Tuning a minibinder for a Desulfovibrio Nudix protein

The target is a Nudix hydrolase domain-containing protein from Desulfovibrio, possibly just one domain of it. The binding site is a helical stretch near its C-terminus, together with neighbouring strands and loops. The structures and binding effects described here all come from a prediction model, so they are plausible estimates rather than measurements.

Target sequence: MDQSLYPGLKNAASFLEVVDGRNAPLCIMAEKDVLRQRLRHRATALLIRDSTGRALLSFREGQGWGFSSFAMVRAGQSFEECARDMLQEDWGEQGGRLLSLGLCPPCRESRQAFVALFEARLPAALAAQKALDPDRSMLLDYDELKGLGAHFGDLLSPFMRVAVQGGYVRPR

Starting binder: SEEDLFEKLREILASAGGYEDERVEFLEKALKRGNFALVKVIAKEYGFSLEDIEKLKEALIEVKK

A model of the two together, with the target as the first chain:
């Protein structure tokens, strides 16, 4: 196989699908150009829950506390495939049930991405293990997450605030 | 007593300035529930003494024994 035909496909999610206002495909462009031009694209957010229903938030430098995992959907990748890849790569869960929480329309806080929101549950021991570093992750029940958004909302990433205020994160 | 510890928390927050009663109540509830990670996150961002928060955490655990 001539590897010169596919020089970045192996290593990077460097190409995104640009979509219209109804999430219909328009073209494929390099990630940097999509973001620089503020074009609509696709992303996926994953919320991890433990066995008691607490949500695991992850800290992202320069953004704040947000969804457990977040990634742009690569060209040729579905929302669900992106969510499954994040679940496996970040959380080690190979066959867990993904529950769709909905599709958030493009907004400034997502940098014009349609964001598909998914939830997955981890065994309590694994969730607790993943939350051991309080600088990087924390577990919140629903009342704590709502209160954080209401009283200390500047600690949440911009998109996390949108999702909480939009009712996408529900008590479980 | 547990109530004495929460009065100390209120004093710490008041000395930091500008906190509303609703923020104080939220942090008090988080401490009572034992979510010390959440309290530390807030304390770190808003400049509370993390050492004081650790002392309150340890005192609260001891009182609840």
């Amino acid at each position: 196989m001539d590897q010169s035909l596919y020089p970045g496909l192996k290593n990077a999610a460097s190409f995104l699908e640009v979509v219209d206002g109804r999430n219909a495909p328009l073209c494929i462009m390099a990630e940097k150009d999509v973001l620089r031009q503020r074009l609509r694209h696709r992303a996926t957010a994953l919320l991890i829950r433990d066995s008691t229903g607490r949500a695991l938030l992850s800290f992202r430098e320069g953004q704040g506390w947000g969804f457990s995992s977040f990634a742009m959907v690569r060209a040729g990748q579905s929302f669900e495939e992106c969510a499954r890849d994040m679940l496996q790569e970040d959380w080690g869960e190979q066959g867990g049930r993904l529950l769709s929480l909905g599709l958030c329309p493009p907004c400034r806080e997502s940098r014009q991405a349609f964001v598909a929101l998914f939830e997955a549950r981890l065994p309590a021991a694994l969730a607790a293990q993943k939350a051991l570093d309080p600088d990087r992750s924390m577990l919140l029940d629903y009342d704590e997450l709502k209160g954080l958004g209401a009283h200390f909302g500047d600690l949440l990433s911009p998109f996390m605030r949108v999702a909480v205020q939009g009712g996408y994160v529900r008590p479980r | 007593s547990e109530e004495d510890l929460f009065e100390k928390l209120r004093e710490i927050l008041a000395s930091a300035g500008g906190y509303e009663d609703e923020r104080v109540e939220f942090l008090e509830k988080a401490l009572k529930r034992g979510n010390f990670a959440l309290v530390k996150v807030i304390a770190k961002e808003y400049g509370f003494s993390l050492e004081d928060i650790e002392k309150l955490k340890e005192a609260l655990i001891e009182v609840k024994k």

The 65-residue binder faces the target with its second and third helices and the loop between them. Each mutant is compared with the parent sequence, meaning the best design so far. Edits are always in the binder, while W65 and all residues numbered above 100 belong to the target.

1. What do E22D and N35E do together? Prediction: affinity is lower. The shorter D22 still rests against the target's H151. In the loop, N35 hydrogen-bonds to E144 and the backbone of L139, whereas E35 loses both bonds and brings a negative charge near D141 and E144. Repulsion is a likely contributor, and the parent stays.

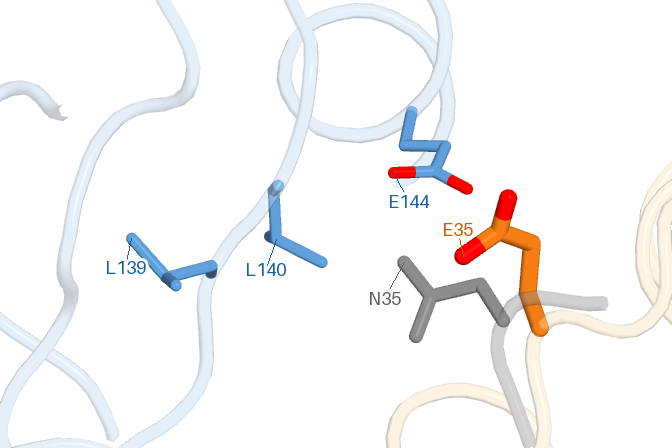
N35E near target L139, L140 and E144, with the old side chain gray, the new one orange and target residues blue. The close-ups each come from a single predicted structure, whose polar contacts are dashed; the description keeps to bonds found in a majority of the models.

2. How does the binder fare with K29Y and I42W? Prediction: it is expected to be a much weaker binder. The model cannot place this mutant reliably. K29 has no lasting target contact in the parent, but I42, on helix 3, sits against L148 and F152. Tryptophan may be too large there, though the edits are not tested separately.

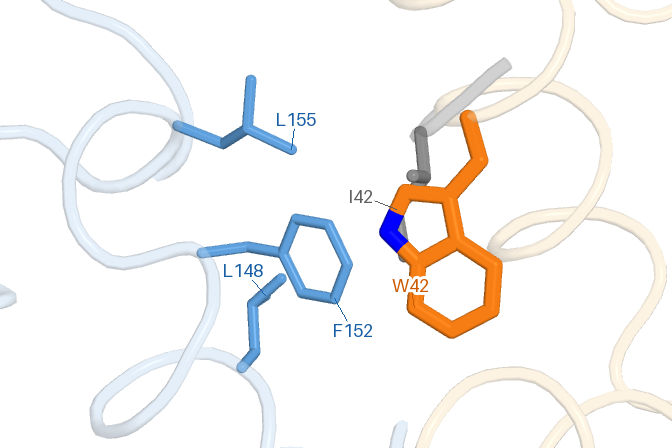
I42W beside target L148, F152 and L155.

3. What about K29V with L38I? Prediction: affinity is lower, so neither edit is kept. Position 29 remains out of contact. On helix 3, L38 reaches M138, L140, E144 and L148, but isoleucine, which branches closer to the backbone, misses M138 and L148. The binder's Y46 also loses its hydrogen bond to D154. Shape seems to matter here as well as hydrophobicity.

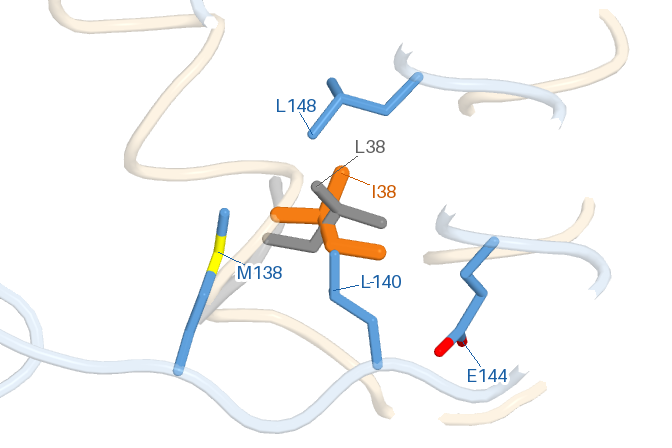
L38I among target M138, L140, E144 and L148.

4. What happens with R23Q and K29F, both on helix 2? Prediction: affinity is higher. Q23 keeps the arginine's hydrogen bond to the H151 backbone and its contacts with H151 and F152. F29 now lies against D143 and E144, and the binder's Y46 settles against D154. The added contact surface may help, though the gain belongs to the pair. Both edits enter the parent sequence.

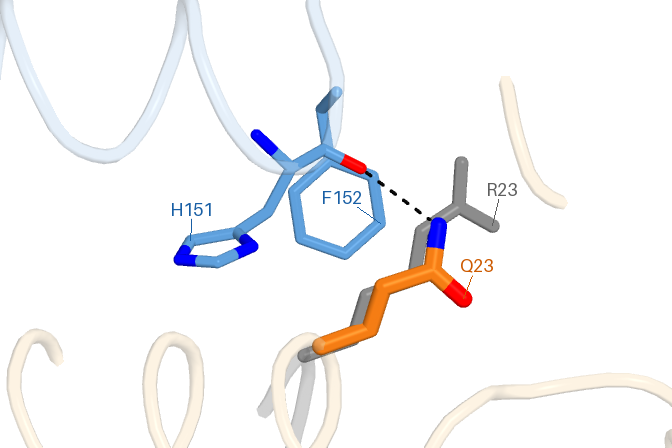
R23Q next to target H151 and F152.

5. What if F26Y and L38Y are combined? Prediction: this mutant is expected to bind far more weakly. No dependable bound arrangement emerges. Both positions are central in the parent, with F26 lying across E144, G147, L148, H151 and F152. Position 26 gains only a hydroxyl while position 38 gains a whole ring, so crowding at 38 is a reasonable suspicion.

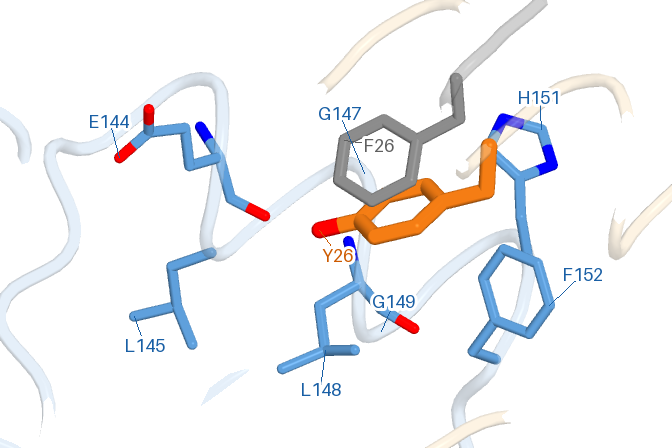
F26Y, overlaid on the parent's pose, with target E144, G147, L148, H151 and F152.

6. And L38Y paired with I42Q? Prediction: affinity is much lower. The binder's placement is again uncertain. L38 and I42 normally cover a hydrophobic patch running from M138 and L140 to L148 and F152. A bulky ring and a polar amide could each disturb that fit. The parent is unchanged.

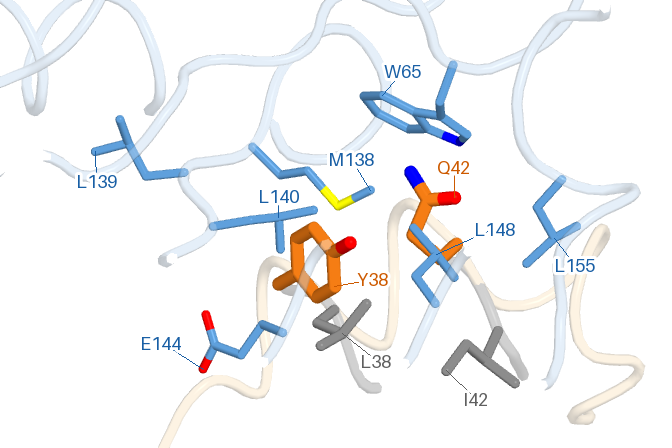
L38Y and I42Q, overlaid on the parent's pose, near target M138, L140, L148 and L155.

7. What comes of L27Y, V41Y and Y46I? Prediction: the mutant is expected to be a weaker binder and is set aside. Y27 loses the leucine's contact with F152. Y41 stays against W65 and hydrogen-bonds to D135, but leaves M138. I46 only grazes F152, giving up the tyrosine's contacts with D154 and L155. The lost hydrophobic coverage plausibly outweighs the new bond.

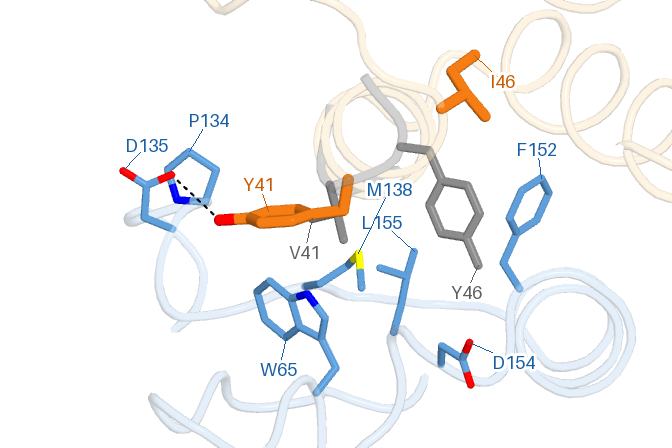
V41Y and Y46I with target W65, D135, M138, F152, D154 and L155.

8. Where do Y19L, N35Q and K40R lead? Prediction: to higher affinity. L19, in a loop, brushes F152, where tyrosine makes no steady contact. Q35 keeps the hydrogen bonds to E144 and the L139 backbone while also reaching L140. On helix 3, R40 forms a salt bridge with D135 that the lysine lacks. These additions may offset the binder's F29 slipping off E144 and Y46 easing away from D154. All three edits are carried forward.

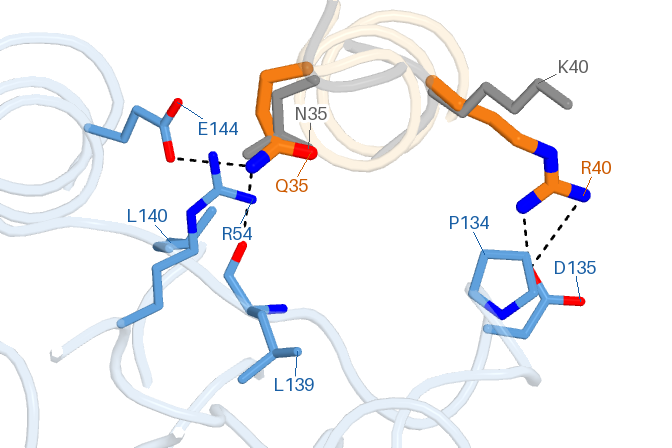
N35Q and K40R near target D135, L139, L140 and E144.

9. What is the effect of F26Y with E45K? Prediction: affinity is about the same. Y26 keeps the phenylalanine's contacts and adds hydrogen bonds to the backbones of E144 and L148. These may only repay the cost of taking a hydroxyl out of water. K45 touches L155 just as glutamate does, suggesting that this contact depends little on charge. The parent stays.

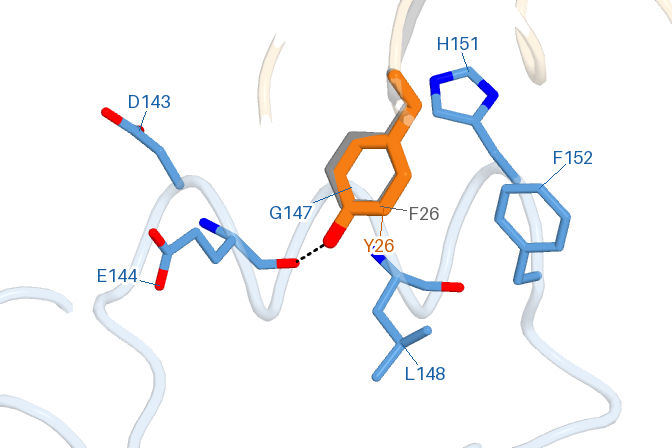
F26Y against target E144, G147, L148, H151 and F152.

10. How about S1G and A43L? Prediction: the mutant is expected to be a stronger binder. Neither the N-terminal residue nor position 43 on helix 3 makes steady target contact, before or after, so the contacts do not explain the gain. Leucine might improve the binder's own packing. Both edits join the parent sequence.

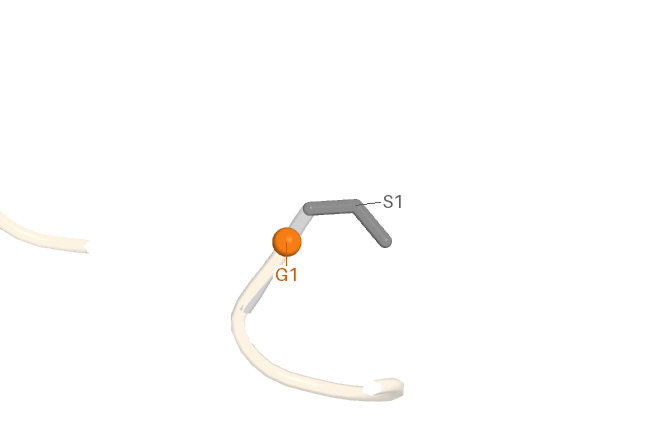
S1G, with no target residue close enough to draw.

11. What does F26Y do alongside K55R? Prediction: affinity is essentially unchanged. Y26 again hydrogen-bonds to the E144 and L148 backbones and lies over the stretch from G147 to F152. Position 55, on helix 4, stays clear of the target with either positive side chain. Neither edit is adopted.

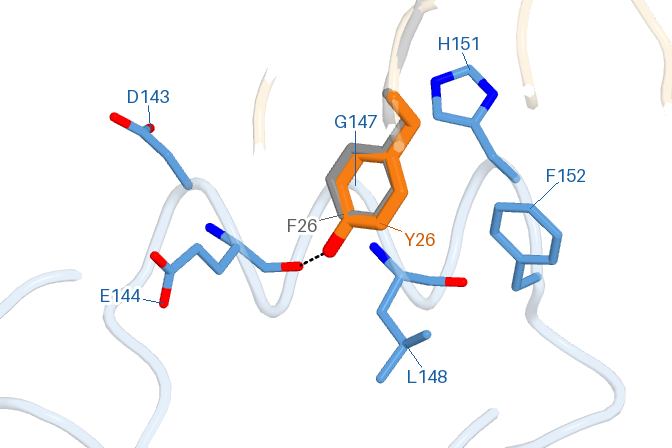
F26Y with target E144, G147, L148, H151 and F152.

12. What follows from F26G, L27F and L38M? Prediction: affinity is far lower. The model finds no convincing way to seat this mutant. Glycine removes the central ring and tends to destabilize helices, while the other edits reshape the side chains facing F152 and the patch around L140. Losing the ring is a plausible cause, but it is not isolated.

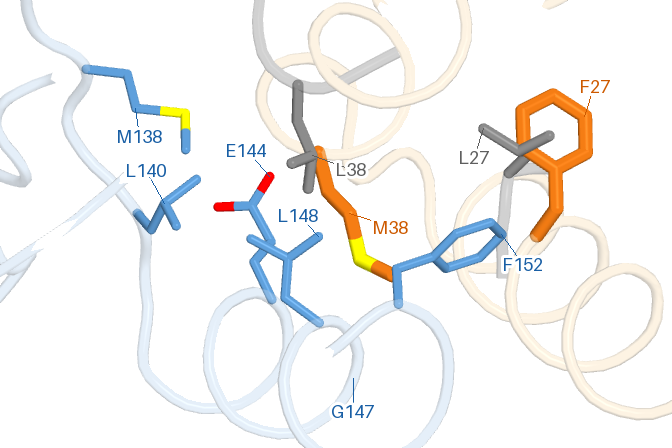
L38M and L27F near target M138, L140, L148 and F152.

13. What changes with E22L and F29I? Prediction: a weaker binder is expected, so the parent stays. L22 makes fuller contact with H151 than the glutamate, but I29 loses the phenylalanine's contact with D143. The binder's Q35 also drops its bond to the L139 backbone. These losses seem to outweigh the gains, which include R40 reaching P134 and I42 reaching L148.

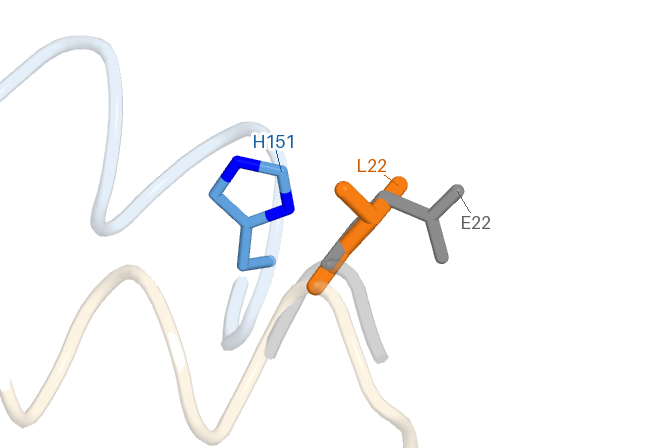
E22L beside target H151.

14. How does F26Y fare with G47V? Prediction: affinity is much lower. Y26 makes the same contacts as in mutant 11, and position 47 has no steady target contact with either residue, so the interface offers no explanation. Since F26Y is tolerated in mutants 9 and 11, suspicion falls on G47V. The loop after helix 3 may need backbone angles that suit glycine and strain valine.

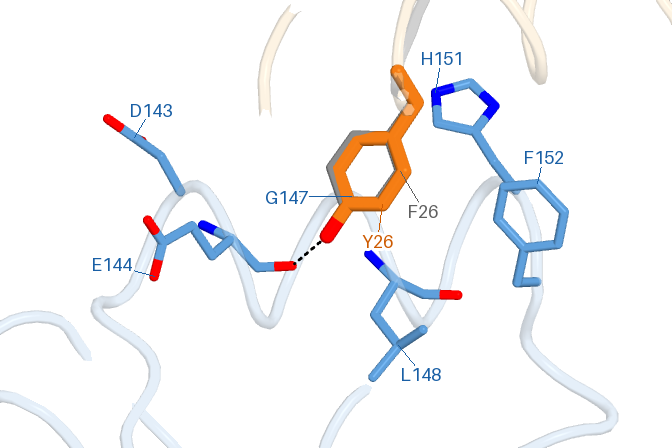
F26Y near target E144, G147, L148, H151 and F152.

15. And F26Y with E22P? Prediction: affinity is comparable to the parent's. Y26 repeats its backbone hydrogen bonds, and P22 just skims H151, as glutamate does. Proline often disrupts helices, but it may be accommodated this near the start of helix 2. The parent is retained.

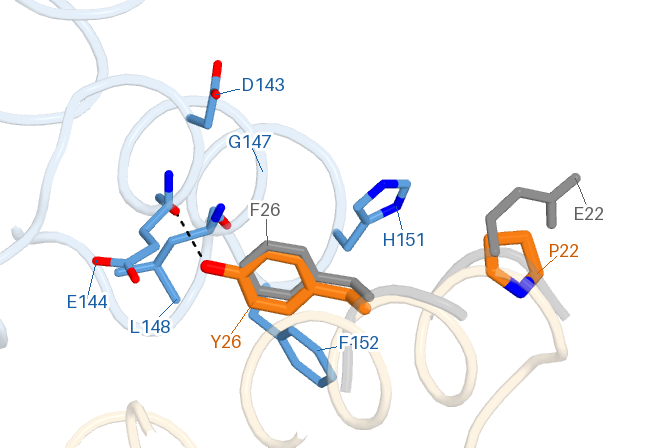
F26Y and E22P by target E144, L148, H151 and F152.

16. What results from F26V and R40N? Prediction: the mutant is expected to be a far weaker binder. V26 still touches G147, H151 and F152 but falls short of E144 and L148. N40, shorter and uncharged, loses the salt bridge with D135. The binder's L27 and I42 also come away from F152 and L155, respectively. Both edits remove interactions, so either could contribute.

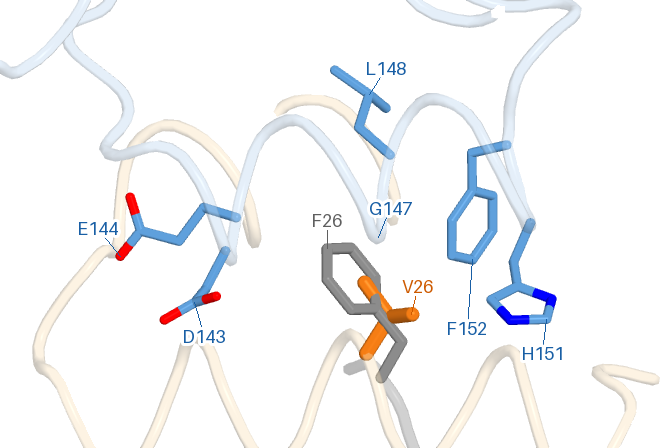
F26V facing target E144, G147, L148, H151 and F152.

17. What do F29D and R33Y bring? Prediction: much lower affinity. Neither new side chain holds a target contact. F29's contact with D143 disappears, as do the salt bridges from R33, on helix 2, to D141 and E144. Removing a positive charge and adding a negative one probably suits this acidic patch poorly.

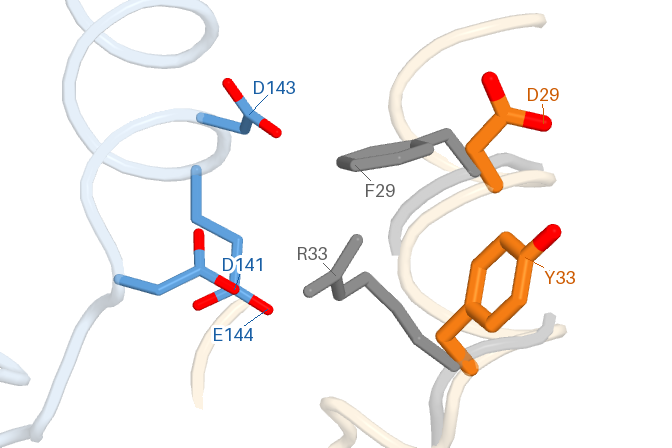
R33Y and F29D near target D141, D143 and E144.

18. What about L19R with F26D? Prediction: affinity is far lower, and the parent stands. The model cannot settle on a position for the binder. L19 only brushes F152 in the parent, whereas F26 sits at the heart of the interface. Aspartate would replace that ring with a small negative group beside L148, F152 and the acidic E144, likely an unfavorable exchange.

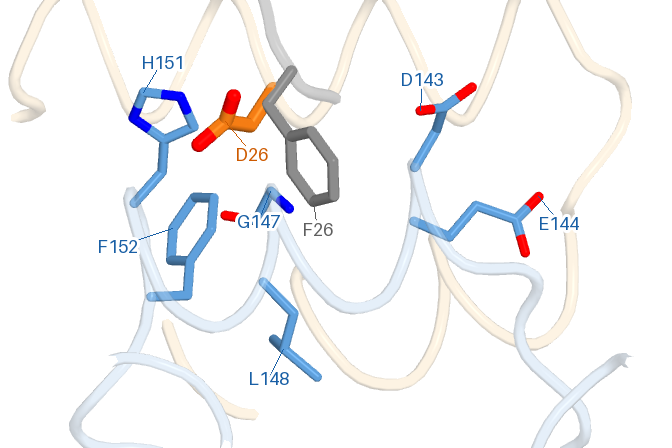
F26D, overlaid on the parent's pose, with target E144, G147, L148, H151 and F152.

The best design overall is mutant 10, which carries S1G, Y19L, R23Q, K29F, N35Q, K40R and A43L. Its interface is modelled with confidence, and its predicted affinity is much higher than that of the starting binder.

Final binder: GEEDLFEKLREILASAGGLEDEQVEFLEFALKRGQFALVRVILKEYGFSLEDIEKLKEALIEVKK

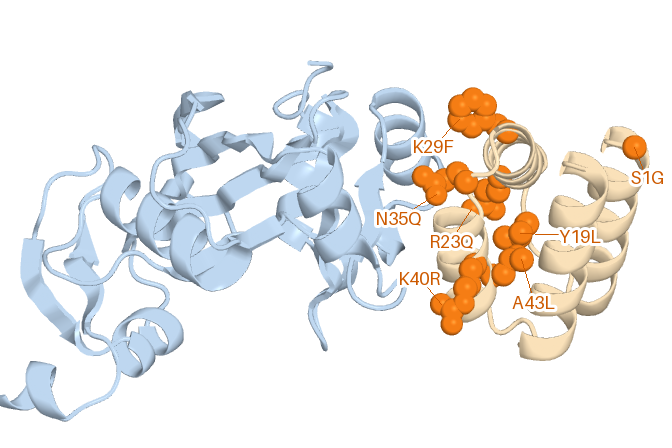
The final complex, with the target pale blue, the binder pale orange and side chains that differ from the start as orange spheres.

For this target, the predictions favor a closely fitted hydrophobic centre. Binder position 26 suits an aromatic ring across the target's E144 to F152 stretch, with tyrosine about as good as phenylalanine. Leucine is favored at 38, against M138, L140 and L148. L27, I42 and Y46 cover F152, while V41 meets W65 and M138.

Around that centre, the predictions favor positive side chains facing the target's acids: binder R33 at D141 and E144, and R40 and K44 at D135. The best design also has a neutral amide at 35 bonding to E144 and the L139 backbone, Q23 bonding to the H151 backbone, and F29 against D143.

The predictions argue against small or charged residues at binder position 26, bulky rings at 38 or 42, negative charges at 29 or 35, and valine in place of G47. These warnings are inferences, because every mutant combines several edits.